User: The target is the cytoplasmic chaperone TorD from Psychrobacter, possibly just one domain of it, and the binder is a nanobody.

Target sequence: MREIDKLLSPLEALQKAVETAGGQTELAKSIDPNQEKLKQQNIWNWLNRDKKTSAKWVVKVSQATGVSCHELRPDIFPEPANDPSNQQDLA

Starting nanobody: EVQLVESGGGLVQAGGSLRLSCAASGFTVSSNNMYWYRQAPGKEREWVAAILINGTANYADSVKGRFTISRDNSKNTVYLQMNSLKPEDTAVYYCNVMIRLGSGRSYDYWGQGTQVTVSS

Modelled complex:
Amino acid sequence: MREIDKLLSPLEALQKAVETAGGQTELAKSIDPNQEKLKQQNIWNWLNRDKKTSAKWVVKVSQATGVSCHELRPDIFPEPANDPSNQQDLA
Amino acid sequence: EVQLVESGGGLVQAGGSLRLSCAASGFTVSSNNMYWYRQAPGKEREWVAAILINGTANYADSVKGRFTISRDNSKNTVYLQMNSLKPEDTAVYYCNVMIRLGSGRSYDYWGQGTQVTVSS
Repeated sequence: MREIDKLLSPLEALQKAVETAGGQTELAKSIDPNQEKLKQQNIWNWLNRDKKTSAKWVVKVSQATGVSCHELRPDIFPEPANDPSNQQDLA
Repeated sequence: EVQLVESGGGLVQAGGSLRLSCAASGFTVSSNNMYWYRQAPGKEREWVAAILINGTANYADSVKGRFTISRDNSKNTVYLQMNSLKPEDTAVYYCNVMIRLGSGRSYDYWGQGTQVTVSS
């Protein structure tokens, strides 16, 4: 039976977002084209140190890749109805 | 019911080519990002390629220039054209989609995979 209802972990969702953009540098450029505030190293840290998308950037990652805020940070966006259309700024 | 069925795998000599197909049902291929992954024995599954809703194709460095992802919306099918195959390309290849359902929640769907074996 094919897997049809597996929810992604926050890390898996972040990895999916990176793959969708074509790499860590590509994701950073899609969000911040001048890379003054968001660089490849920041995304590397999310993947390898934090194991989750930064709260500051989660909405922009979602907008750039189509991976929902709920999937990226379910602790911040605990219900699907609170996805990007109901964006929240978090510290 | 969402289903993904991969086909086109087989045994091929190094330097050869294969085209994999992923027939999709239960959703529209052109309305979703679509992905190919592969998993070699004893290794973790790795991303190979993505085709985005807008048609942009992105590739893992290990396959750039050799593999091409494409889709045929009239057949609701995604393809992976694999050229210049190497023994290290030997793996089970999986088609994948992440779909946002009506509830707003997204789910990750996988096919059963198709074996590709590249002999020297």

Where is the site?

Expert: It centers on a target helix carrying Lys16, Glu19 and Thr20, with the N-terminal loop and the region from Thr65 to Glu71 alongside. Numbering is sequential along each chain and follows no antibody scheme. All structures here are computed, and every judgment about binding comes from prediction rather than measurement.

User: What does the nanobody mutation S103G do in the first round?

Expert: It is predicted to leave binding about unchanged. Serine and glycine at this CDR3 position both only graze target Pro80, so the side chain probably contributes little. The starting design remains the reference, the best so far, on which mutations are made.

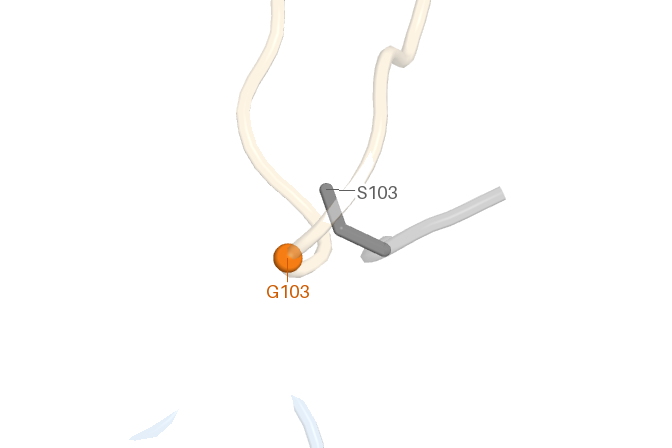
S103G, with no target residue near enough to draw; close-ups show the old side chain in gray, the new in orange and target residues in blue. Each close-up shows one of several predicted models, with close polar atoms joined by dashes; the text counts only contacts that most of the models share.

User: What about D108W?

Expert: The modelled interface deteriorates sharply. Asp108 in CDR3 forms a salt bridge with target Lys16, touches Leu8 and hydrogen-bonds backbone to backbone with Lys6. The variant cannot be placed reliably, plausibly because tryptophan removes the complementary charge and adds bulk.

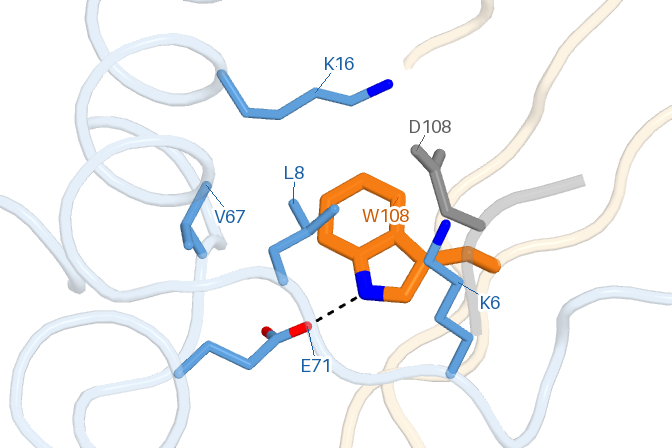
D108W with target Lys6, Leu8, Lys16, Val67 and Glu71.

User: And Y35I, in CDR1?

Expert: It is expected to reduce affinity greatly. Tyr35 lies against target Lys16 and Thr20 and hydrogen-bonds to the latter. Isoleucine is shorter and lacks the hydroxyl, which may explain why no dependable binding mode emerges.

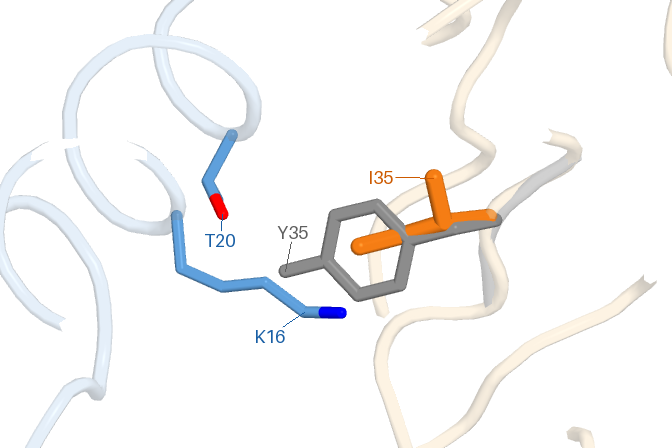
Y35I laid onto the earlier design's pose, with target Lys16 and Thr20.

User: How does M98F fare?

Expert: It is predicted to improve binding, and it joins the reference. Met98 in CDR3 contacts target Leu8, Lys16, Val67 and Glu71, and phenylalanine keeps all but Val67. Elsewhere, binder Asn58 gains a hydrogen bond to the backbone of target Ala21, and binder Tyr107 settles against target Lys6. The rigid ring may seat the nanobody more snugly.

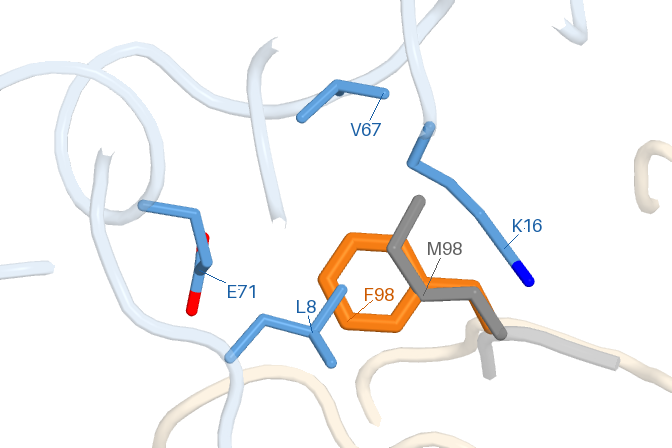
M98F with target Leu8, Lys16, Val67 and Glu71.

User: What happens with N96Y?

Expert: This mutation is computed to be strongly unfavorable. Asn96 in CDR3 hydrogen-bonds to target Lys16, whereas tyrosine leaves the docking uncertain. A large ring probably crowds the residues gathered around that lysine.

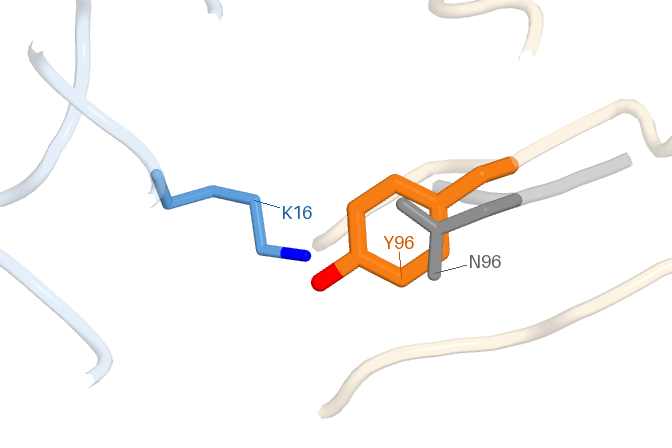
N96Y with target Lys16.

User: And N33S?

Expert: It is predicted to impair binding severely. Asn33 in CDR1 hydrogen-bonds to the backbone of target Thr65. With serine there is no trustworthy model of the complex, perhaps because it is too short to reach.

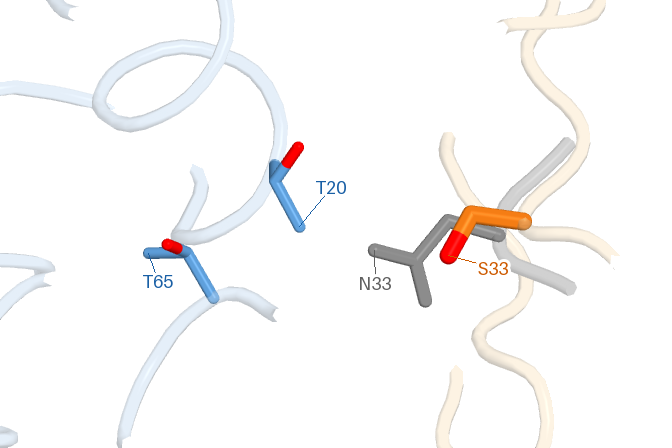
N33S with target Thr20 and Thr65.

User: What does N96D do?

Expert: The modelled interface deteriorates. The hydrogen bond to target Lys16 becomes a salt bridge, and binder Trp110 meets target Arg2. However, binder Asn58 loses its bond to target Ala21, and binder Ser106 its packing against target Glu71. With binder Asp108 already paired to the lysine, more negative charge may not repay the cost of burying it.

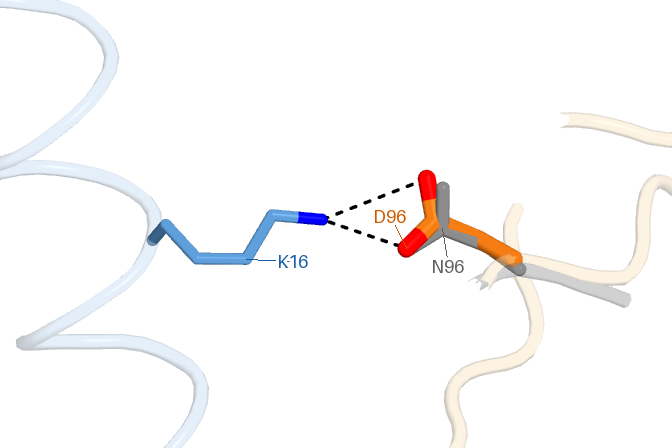
N96D with target Lys16.

User: How about R100P?

Expert: It is expected to reduce affinity sharply. In the current reference, Arg100 in CDR3 rests on target Asn86 and hydrogen-bonds to its side chain and backbone. Proline cannot donate such bonds and restricts the loop, and either could explain why the variant finds no convincing placement.

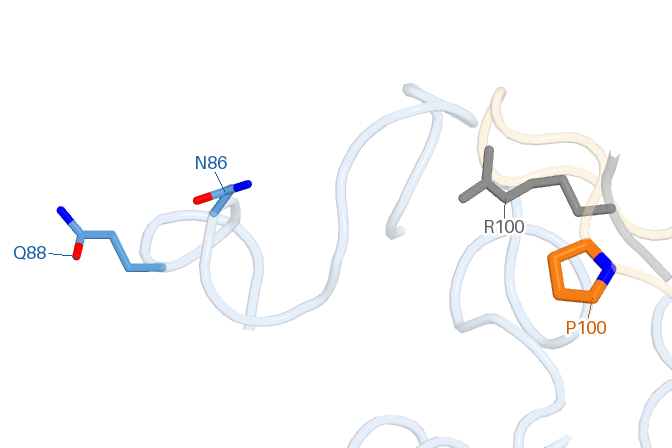
R100P with target Asn86 and Gln88.

User: What comes of S106Y?

Expert: It is computed to be unfavorable. Ser106 in CDR3 touches target Glu71 and hydrogen-bonds to it through the binder's backbone. Tyrosine contacts target Ser68 and Glu71 but loses that bond, suggesting that extra surface does not replace a well-placed polar contact.

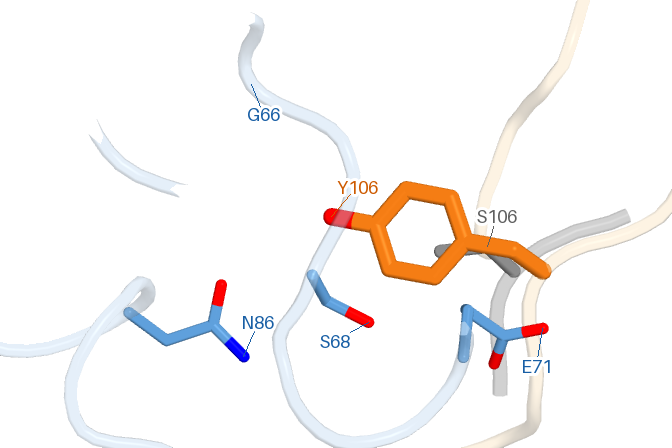
S106Y with target Gly66, Ser68, Glu71 and Asn86.

User: And Y109T?

Expert: This one is predicted to impair binding. Tyr109 in CDR3 only brushes target Glu3 and Ile4, and threonine makes no lasting contact. The nanobody shifts, and its Ser106 loses packing against target Glu71, so the tyrosine may help position the loop.

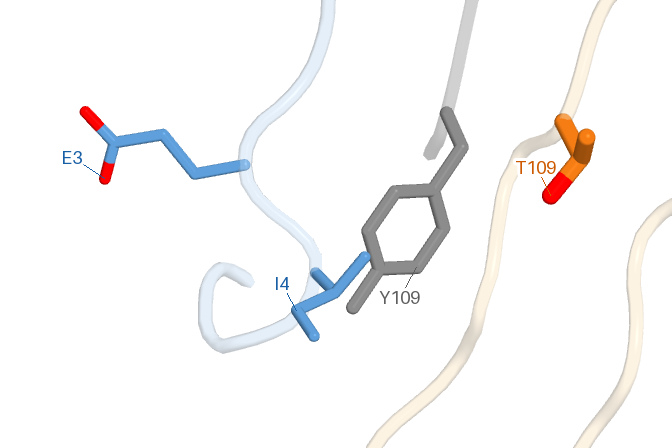
Y109T with target Glu3 and Ile4.

User: What is the result for Y107D?

Expert: The modelled interface deteriorates greatly. Tyr107 in CDR3 leans on target Lys6, while the aspartate variant has no reliable orientation. It gives up aromatic surface and may be repelled by nearby target Asp5 and Glu3.

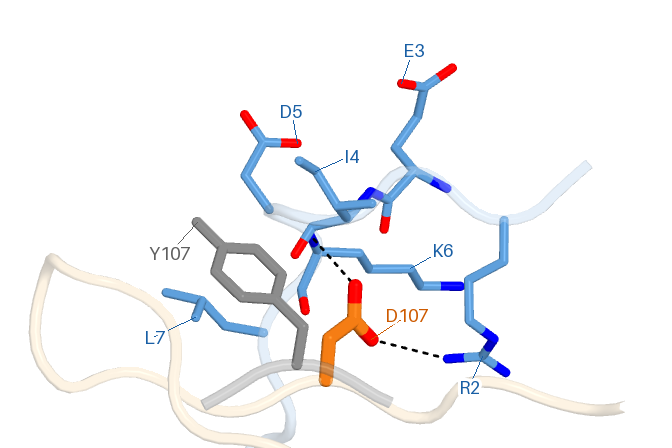
Y107D with the target stretch from Arg2 to Leu7.

User: How does the round with N33H go?

Expert: The mutation is expected to enhance affinity, and it is carried forward with M98F. Histidine keeps asparagine's hydrogen bond to the backbone of target Thr65 and adds contact with Thr20, although binder Asn58 loses packing against target Ala21. The ring seems to offer both reach and packing surface, bridging neighboring helices.

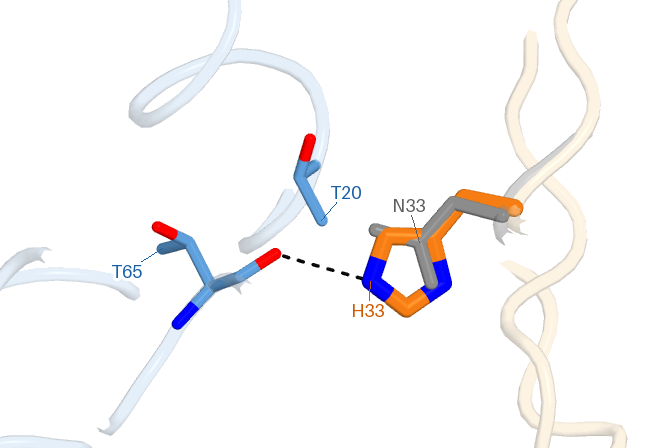
N33H with target Thr20 and Thr65.

User: What about L52V, in CDR2?

Expert: It is computed to be highly unfavorable. Leu52 sits against target Thr20, which the shorter valine scarcely reaches. Binder Arg100 gains a hydrogen bond to target Asn86, but that apparently cannot offset the looser packing.

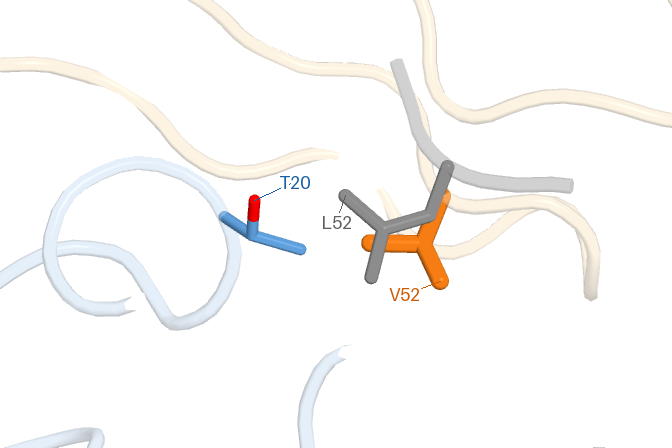
L52V with target Thr20.

User: And N58Y?

Expert: It is predicted to impair binding greatly. Asn58 in CDR2 hydrogen-bonds to the backbone of target Thr20 and Ala21 and lies against Gly22. With tyrosine the complex is poorly defined, probably because the ring cannot reproduce that close polar fit at the helix end.

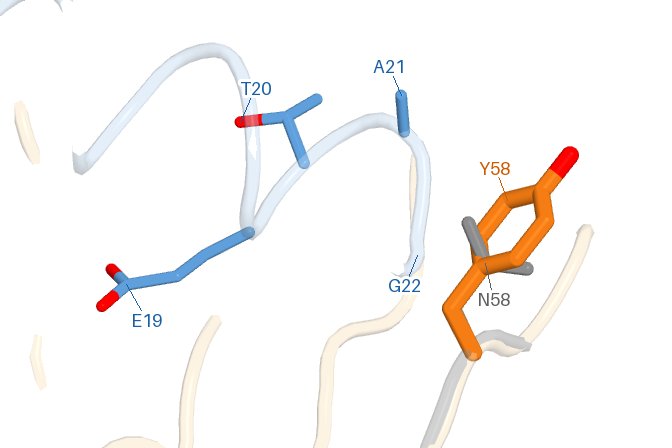
N58Y laid onto the earlier design's pose, with target Glu19, Thr20, Ala21 and Gly22.

User: What does Y109W do?

Expert: Here the modelled interface deteriorates severely. Tyr109 now just skims target Ile4. Tryptophan reaches target Arg2, but binder Asp108 loses its backbone bond with target Lys6. As with threonine, replacing this tyrosine appears to disturb other CDR3 contacts.

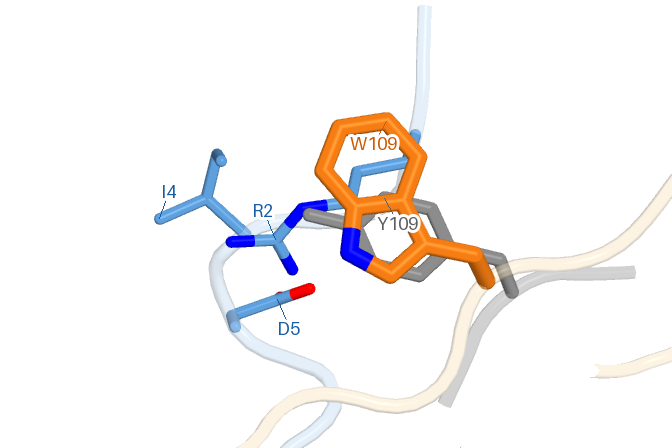
Y109W with target Arg2, Ile4 and Asp5.

User: How does R100F fare?

Expert: It is expected to reduce affinity by a wide margin. In this reference, Arg100 has only glancing contact with target Ser68 and Asn86. Phenylalanine presses against target Glu71, the nanobody moves, and the backbone bonds from binder Ser106 to target Glu71 and binder Asp108 to target Lys6 disappear. The ring may pull CDR3 out of register.

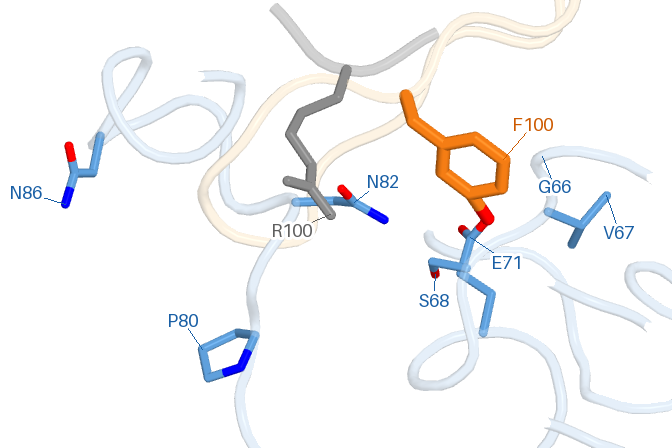
R100F with nearby target residues, including Ser68, Glu71 and Asn86.

User: Which design comes out best?

Expert: The one carrying M98F and N33H. Its interface is modelled with confidence, and it is predicted to bind far better than the start.

Final nanobody: EVQLVESGGGLVQAGGSLRLSCAASGFTVSSNHMYWYRQAPGKEREWVAAILINGTANYADSVKGRFTISRDNSKNTVYLQMNSLKPEDTAVYYCNVFIRLGSGRSYDYWGQGTQVTVSS

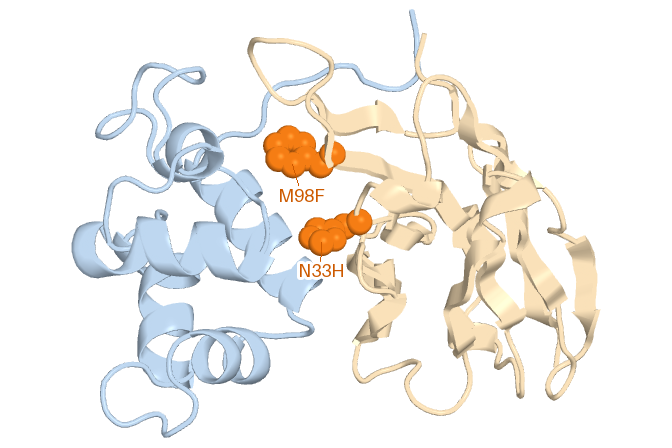
The final complex, with the target pale blue, the binder pale orange and the changed side chains, His33 and Phe98, as orange spheres.

User: What does this target want from a binder?

Expert: The predictions favor a close fit around target Lys16 and Thr20. At the lysine, the binder does best with acidic Asp108, small neutral Asn96 and aromatic Phe98. At the threonine, the preference is for Tyr35's ring and hydroxyl, Leu52's length, compact Asn58 bonding to the backbone, and His33, which also reaches target Thr65. Framework Tyr37 and Trp47 contact target Glu19, though no mutation tests them.

Along CDR3, the models favor small Ser106 by target Glu71, aromatic Tyr107 against the target's N-terminal loop, and intact backbone pairing with target Lys6. They also favor keeping binder Arg100 and Tyr109, whose slim direct contacts do not explain their sensitivity. They disfavor bulky rings at binder positions 58, 96, 106 and 108, shorter side chains at 33, 35 and 52, and added negative charge at 96 or 107.